Q: The target is a discoidin domain-containing protein from unclassified Croceitalea, possibly a single domain of it: ASQSSTYGFGYASYAIDDNTNGTSPWSADLQHTQDNDYQPWWQIDLGNLSTIEEIIIYNRTDKLQQRLNNFYVFVSATPFDENQSLQDLIDDNNVVNQFFSGNAGLQETISMNIVGRYIRLQLDGNGPLHIAEFQVIGCGSTSSAFLYNIDSQISRLNSFDFIVFPVPSKQVFNLILPESFERKGVLFVTDINGKVVLKKNIESVYRENLQFELKNISNGVYNVILKQKEFSWRKQIILRK

The starting minibinder is: QRYRINKATLRALLGNNVAKIERMEVIRSFIDARGILKAKVTVYFISKDGKERSVSGPVRIEPVN

Backbone model:
């Protein structure tokens, strides 16, 4: 990761250390640019082209949250030039951006399904820029050849915040429900032939970590499918006892 | 020659956090490095949490006939 400037111990690497505690840059938990930086930016190289499904930005949690305001998130398949202005990025035909007007909350989420590698967060205004954590959810650059009906393709494209872990799993797996899940649905686990090996009704008030056990099934590849109304979310898991 | 926006590329730009599309602006058309005809668009929308947002990026466009 890199950023336009650094204030105190607010190094760019703190935005990607999986710590969402957004306290002062005088602790190890907060990315921070200089106070007088105009249109400050922070960016990350994912290392490979990926299908980006979700970006989650965690704001600082102690004070001055309003400093994350009126900002862009840019996504590109090619590197950003250090000398590119904000307007250059907005005008670039091949760069996707999303603009957030007004003050950010404690957490902001971007949903998409585009291929990219480089992501930049940039204020449209005076700094400083500080964030607690920055998460990117998606899959790698190599797409499987897959044939879906339209609903199945849409469901896979919309599975960015359906998280299933660990992979591989011995017998127990966890899932995190997608943000768009609205209390009630059905979880299916199928083998590669589509045979259902687990079916469970899901009712949850909040996005919580749910745990399931796969008893008496063989090692192999399985699909974990969450369904609600016309939507579905799918992830593959590997059972290796 | 008239053109339509390819729905799959538009959906990829928007993701699944859209409650309402307010409007769309076509900024310009162009041909990308692979020779594919595209348009740079901006979509103004309301997210599912009720906030005003906009997203800009390329979508594929196709002739209509």
């Amino acid at each position: 990761a890199s950023q336009s400037s650094t204030y105190g111990f607010g190094y760019a690497s703190y935005a990607i250390d999986d710590n969402t505690n957004g306290t002062s840059p005088w602790s190890a938990d907060l990315q921070h640019t200089q106070d007088n930086d105009y249109q400050p930016w922070w960016q990350i190289d994912l290392g490979n082209l990926s299908t980006i499904e979700e970006i989650i930005i965690y704001n600082r949690t102690d004070k001055l949250q309003q400093r994350l305001n009126n900002f862009y998130v840019f996504v590109s398949a090619t590197p950003f030039d250090e000398n590119q202005s904000l307007q250059d990025l907005i005008d670039d035909n091949n760069v996707v951006n999303q603009f957030f007007s007004g003050n950010a909350g404690l957490q902001e989420t971007i949903s998409m399904n585009i291929v990219g590698r480089y992501i930049r967060l940039q204020l449209d205004g005076n700094g400083p820029l500080h964030i607690a954590e920055f998460q990117v959810i998606g899959c790698g650059s190599t797409s499987s050849a897959f044939l879906y009906n339209i609903d199945s393709q849409i469901s896979r494209l919309n599975s960015f915040d359906f998280i299933v872990f660990p992979v591989p799993s011995k017998q127990v797996f966890n899932l995190i429900l997608p943000e768009s899940f609205e209390r009630k649905g059905v979880l299916f686990v199928t083998d590669i032939n589509g045979k259902v090996v687990l079916k469970k009704n899901i009712e949850s008030v909040y996005r919580e970590n749910l745990q399931f056990e796969l008893k008496n099934i063989s090692n192999g590849v399985y699909n974990v499918i969450l369904k609600q109304k016309e939507f579905s979310w799918r992830k593959q898991i590997i059972l290796r006892k | 020659q008239r053109y339509r926006i390819n729905k799959a590329t538009l959906r990829a730009l928007l993701g699944n956090n859209v409650a309402k599309i307010e409007r769309m602006e076509v900024i310009r058309s162009f041909i990308d490095a692979r020779g594919i005809l595209k348009a740079k668009v901006t979509v103004y929308f309301i997210s599912k949490d009720g906030k005003e947002r906009s997203v800009s990026g390329p979508v594929r466009i196709e002739p209509v006939n």

All structures and effects here come from computational predictions assessed at the binding interface, not from measurements.

What does R to E at binder position 11 do?

A: The modelled interface improves, and this mutant becomes the reference. Neither side chain, in the first helix, holds a steady contact with the target, while binder V55 loses its packing against target Q98. The contacts do not explain the gain.

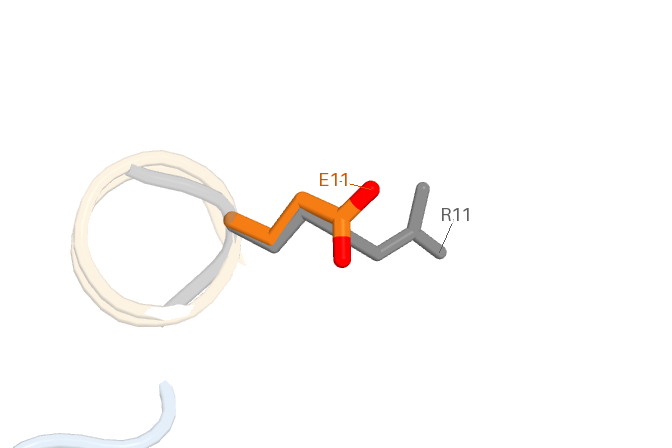
R to E at position 11, with no target residue close enough to draw; close-ups show old side chains in gray, new ones in orange and target residues in blue. These views use one predicted model apiece and draw its polar contacts as dashes; only those that persist from model to model count as bonds in the text.

Q: What about V to I at position 64?

A: It is predicted to be harmless, with no real gain, so the reference stays. Neither residue engages the target from this loop near the binder's end.

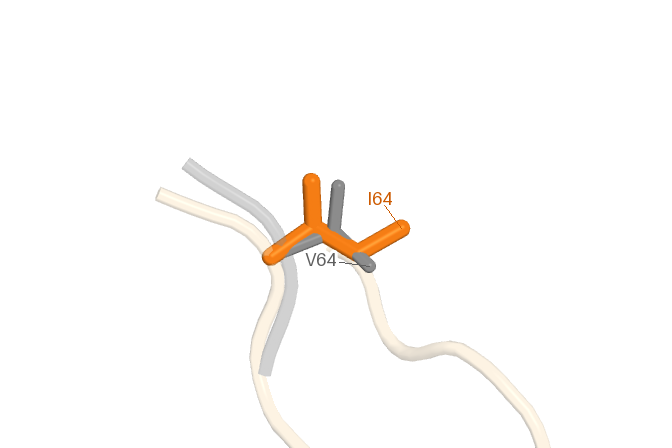
V to I at position 64, with no target residue in range.

Q: And F to S at position 30?

A: This is predicted to be very harmful. The ring of F30, on the second strand, rests against target N93, and the small serine loses that contact. The binder shifts, its Y3 meeting target I176 and its K7 meeting target D151 and I154. The ring may help hold the original placement.

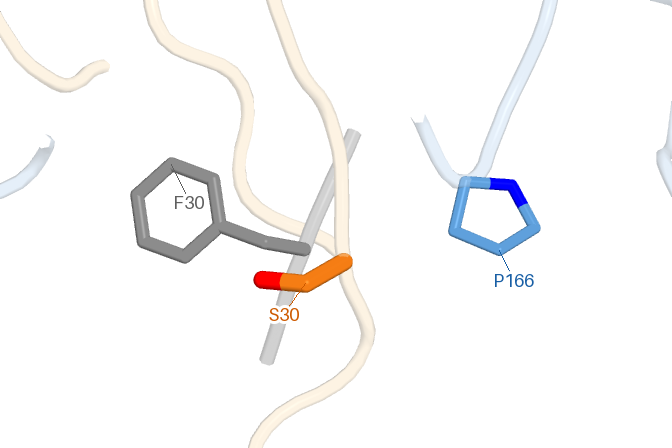
F to S at position 30, shown with target P166.

Q: How does R to K at position 53 fare?

A: The modelled interface deteriorates sharply. On the fourth strand, R53 lies against target F100, forms a salt bridge with E108 and hydrogen-bonds to the T109 backbone. Lysine keeps only the F100 contact, and the binder moves, picking up target I154 and F160. Positive charge alone seems insufficient: arginine's longer reach and branched tip probably let it serve several partners at once.

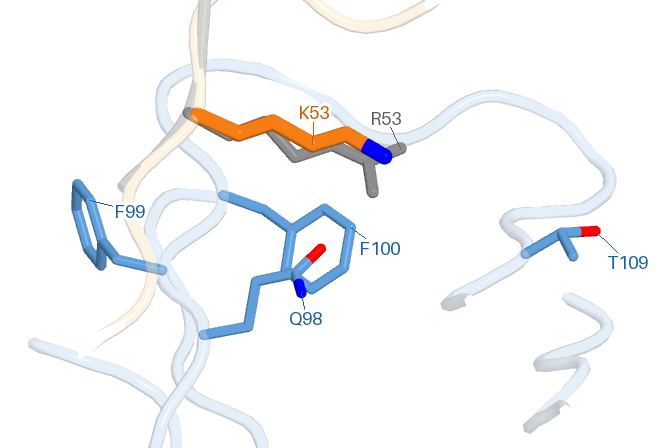
R to K at position 53, with target Q98, F99, F100 and T109.

Q: What happens with V to N at position 55?

A: The mutant is less likely to bind, by the model. V55, also on the fourth strand, only grazes target V96, N97 and Q98. Asparagine packs against Q98 and hydrogen-bonds to it, but the pose changes. Valine's preference for strands may be worth more than the added bond.

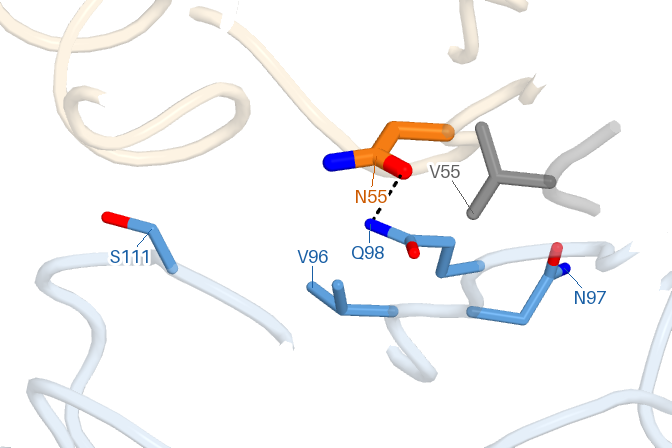
V to N at position 55, with target V96, N97, Q98 and S111.

Q: Suppose G to I at position 15, R to H at 53 and S to I at 56 come together?

A: They are predicted to be very harmful, leaving no reliable placement for the binder. In the reference, loop residue G15 brushes target S111 and M112, and S56 bonds backbone to backbone with target N97. Histidine probably cannot span arginine's partners, but no single substitution can be blamed.

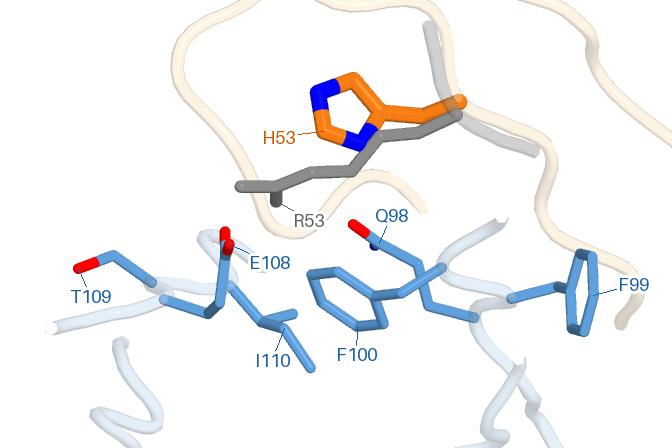
R to H at position 53, overlaid on the reference pose, with target F100, E108 and T109 among the neighbours.

Q: What does E to S at position 52 do?

A: Its predicted effect is neutral, and the reference stands. Both residues make only glancing contact with target S101 from the fourth strand. The pose shifts, and binder V55 regains its packing against target Q98 without evident benefit.

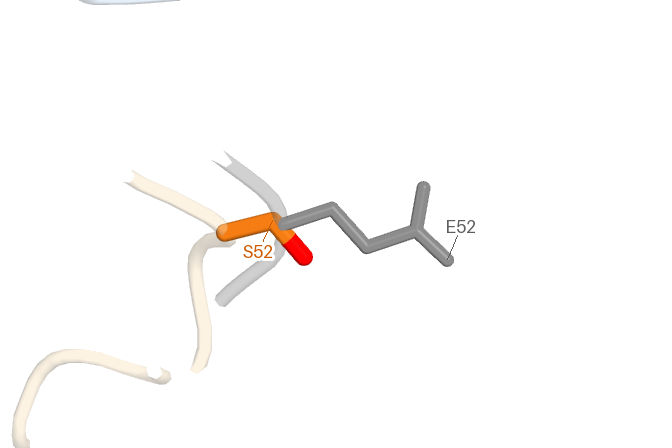
E to S at position 52, with no target residue near enough to show.

Q: And F to I at position 30?

A: The modelled interface deteriorates greatly. Isoleucine still lies against target N93, but the binder shifts, and its E52 backbone gains a hydrogen bond to target S101. Since serine also fares badly here, the broad, flat ring probably supplies something that neither smaller side chain does.

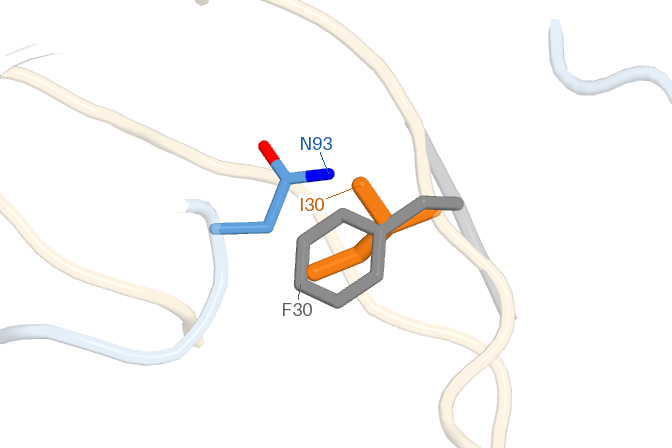
F to I at position 30, beside target N93.

Q: What about G to V at position 35, I to K at 36 and R to Y at 53?

A: This mutant is far less likely to bind, by the model, which cannot place it with confidence. Third-strand residues G35 and I36 have no lasting target contacts, while tyrosine cannot replace the R53 salt bridge to target E108. That loss is a plausible cause, though the other substitutions could disturb the fold.

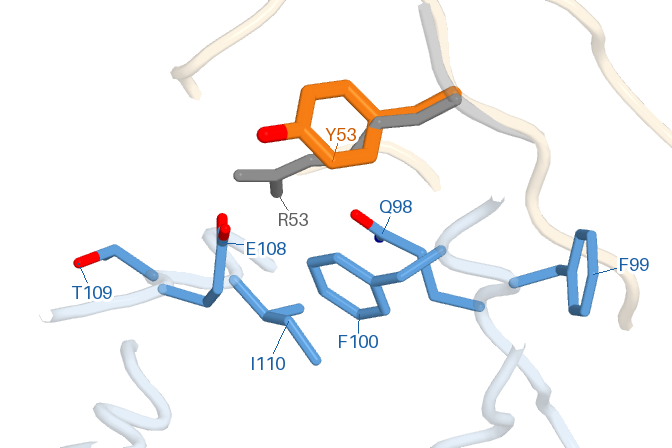
R to Y at position 53, overlaid on the reference pose, with target F100, E108 and T109 among the neighbours.

Q: How about G to R at position 15, I to V at 36 and K to R at 48?

A: The combination is predicted to be very harmful, and no dependable pose emerges. Of the original residues, only G15 reaches the target, lightly, at S111 and M112. A large side chain may crowd that spot or strain the loop, but its effect is not isolated.

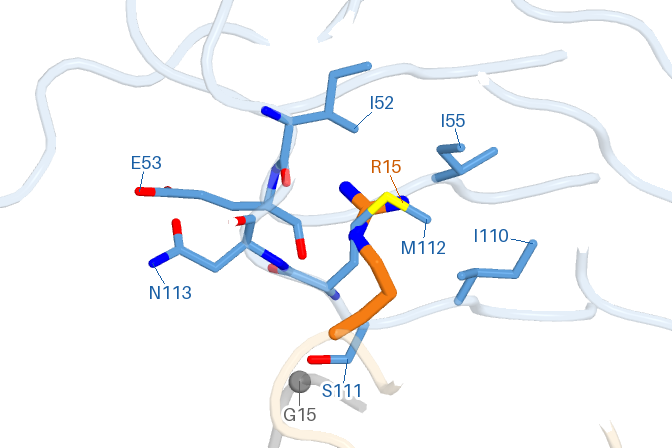
G to R at position 15, overlaid on the reference pose, near target I110, S111, M112 and N113.

Q: What follows from P to V at position 58?

A: The modelled interface deteriorates severely, and the binder's placement becomes uncertain. P58 merely skims target N93 and V96, so lost contact explains little. Proline's rigid ring may instead shape this part of the fourth strand.

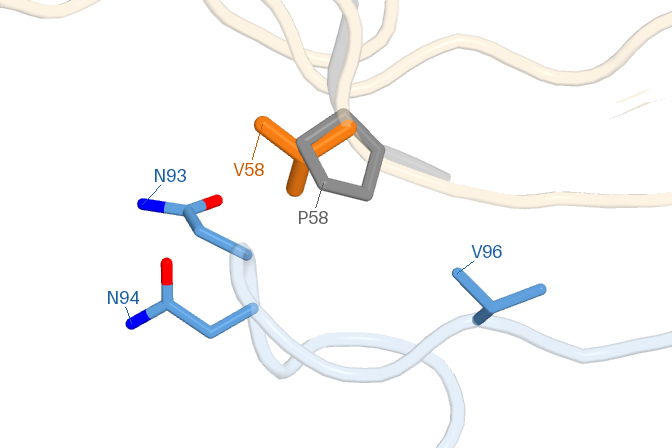
P to V at position 58, overlaid on the reference pose, with target N93, N94 and V96.

Q: And A to E at position 12, N to Q at 17 and R to A at 34?

A: Together they are predicted to be harmless but no better, so none is kept. The pose shifts, yet E12 in the first helix preserves alanine's packing and backbone hydrogen bond with target N113. In the loops, Q17 turns a faint contact with target S111 into packing and a hydrogen bond to its backbone, while A34 gives up a marginal contact with target E179.

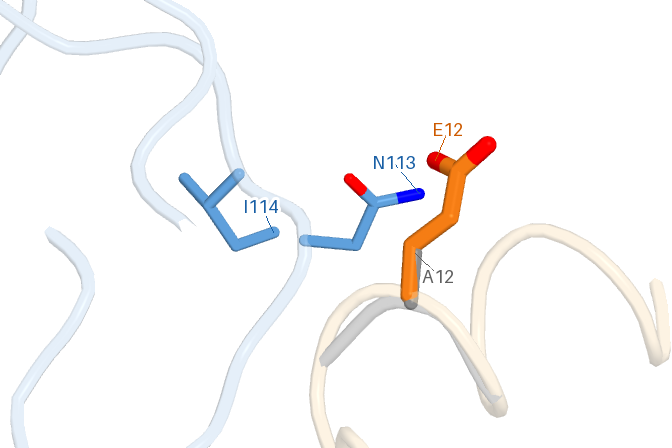
A to E at position 12, with target N113 and I114.

Q: What do K to Q at position 7, K to R at 20 and N to D at 65 do?

A: They are predicted to be helpful, and all join the reference. These sites, in the first helix, second strand and tail, have no steady target contact before or after. The cause of the gain is unclear, and the credit cannot be divided.

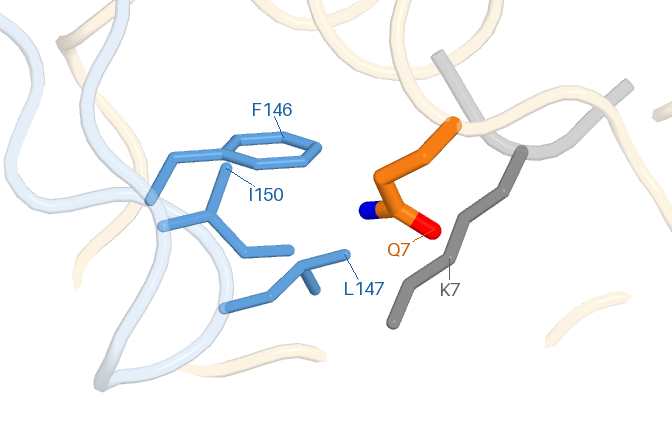
K to Q at position 7, with target F146, L147 and I150.

Q: What about A to D at position 33, E to K at 52 and V to I at 64?

A: The mutant is more likely to bind, by the model, and becomes the reference. The pose shifts, but loop positions 33 and 64 remain free of the target, and K52 only brushes target S101, as glutamate does. The substitution at 64 is neutral alone in an earlier reference, which hints at the other two, though the contacts offer no explanation.

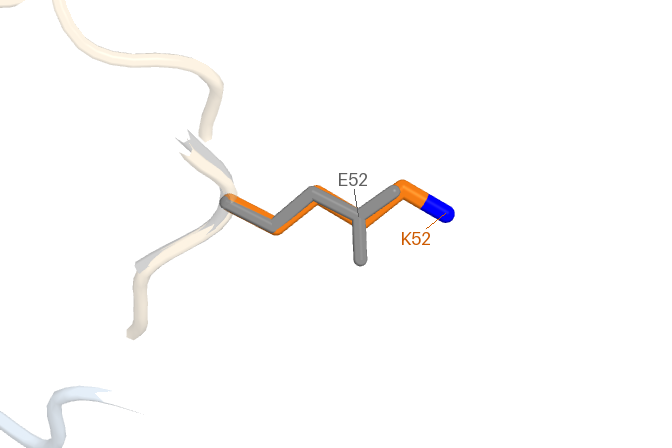
E to K at position 52, with no target residue close enough to appear.

Q: And Q to N at position 7, G to N at 15 and D to R at 49?

A: These are predicted to be very harmful, with no trustworthy pose. Loop residue D49 sits near the like-charged target E108, so arginine looks attractive, but any benefit is hidden here. Every mutant replacing G15 loses its pose, though always with other substitutions present.

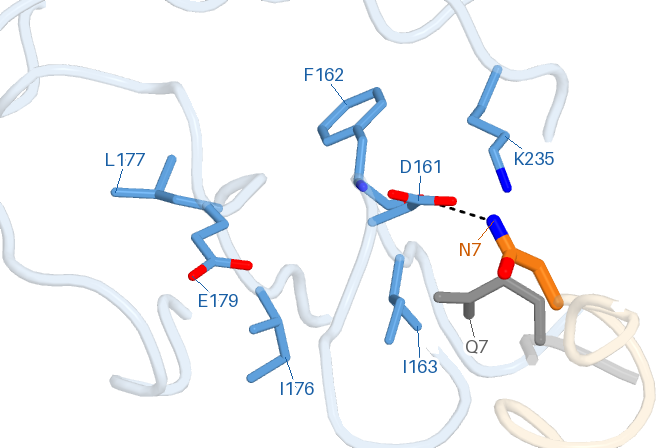
Q to N at position 7, with target residues including F162, I163 and I176.

Q: How do F to T at position 45, K to N at 52 and S to M at 54 fare?

A: The modelled interface deteriorates, and the reference stays. Threonine loses the packing of third-strand F45 against target Q98, while N52 still grazes target S101. M54 keeps the backbone hydrogen bond to target F99 and adds packing there. The pose shifts, and binder R53 loses hydrogen bonds to target Q98 and the T109 backbone. These losses may outweigh the added packing.

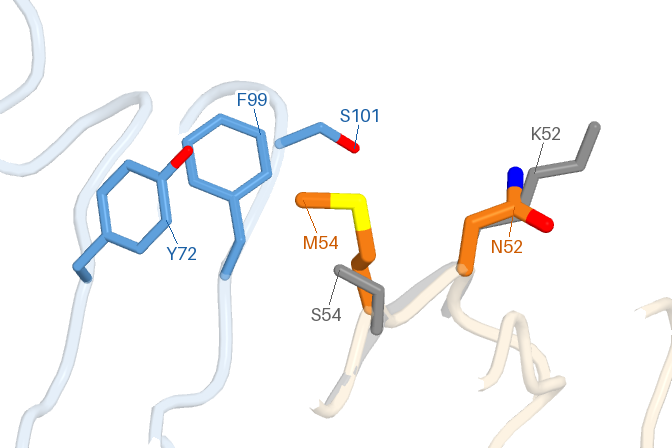
S to M at position 54 and K to N at 52, with target Y72, F99 and S101.

Q: Which design is best overall?

A: The one carrying Q7, E11, R20, D33, K52, I64 and D65, which is predicted to be far better than the start and has a confidently modelled interface: QRYRINQATLEALLGNNVARIERMEVIRSFIDDRGILKAKVTVYFISKDGKKRSVSGPVRIEPID

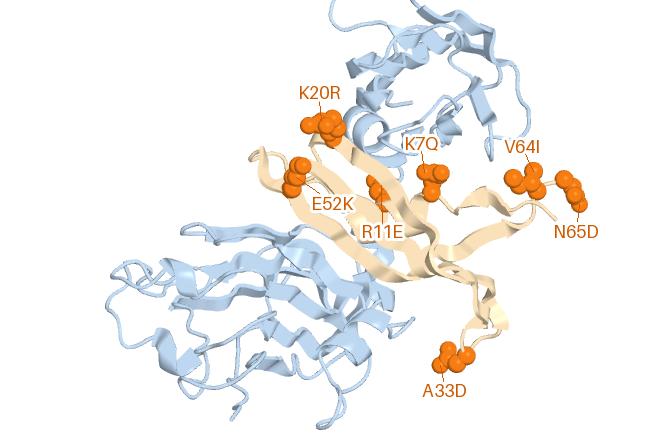
The final complex, with the target pale blue, the binder pale orange and side chains that differ from the start as orange spheres.

Q: What does this target want from a binder?

A: The predictions favor a strand whose backbone pairs with target N97 and F99, through binder positions 56 and 54. They favor arginine at 53, reaching target Q98, F100, E108 and T109, with binder K51 also pairing with E108. Aromatic rings appear to suit position 30, against target N93, and less certainly position 45, against target Q98.

Other contacts persist without being tested alone. Binder R28 and K40 donate hydrogen bonds to the target backbone at I90 to D92, and binder A12, L13 and N16 meet target N113, V96 and S111 respectively.

The predictions argue against replacing F30, R53 or P58, against asparagine at 55 and, tentatively, against giving up G15. An added hydrogen bond is no guarantee of improvement. They favor keeping the central contacts and varying the periphery, where the gains arise for reasons the contacts leave open.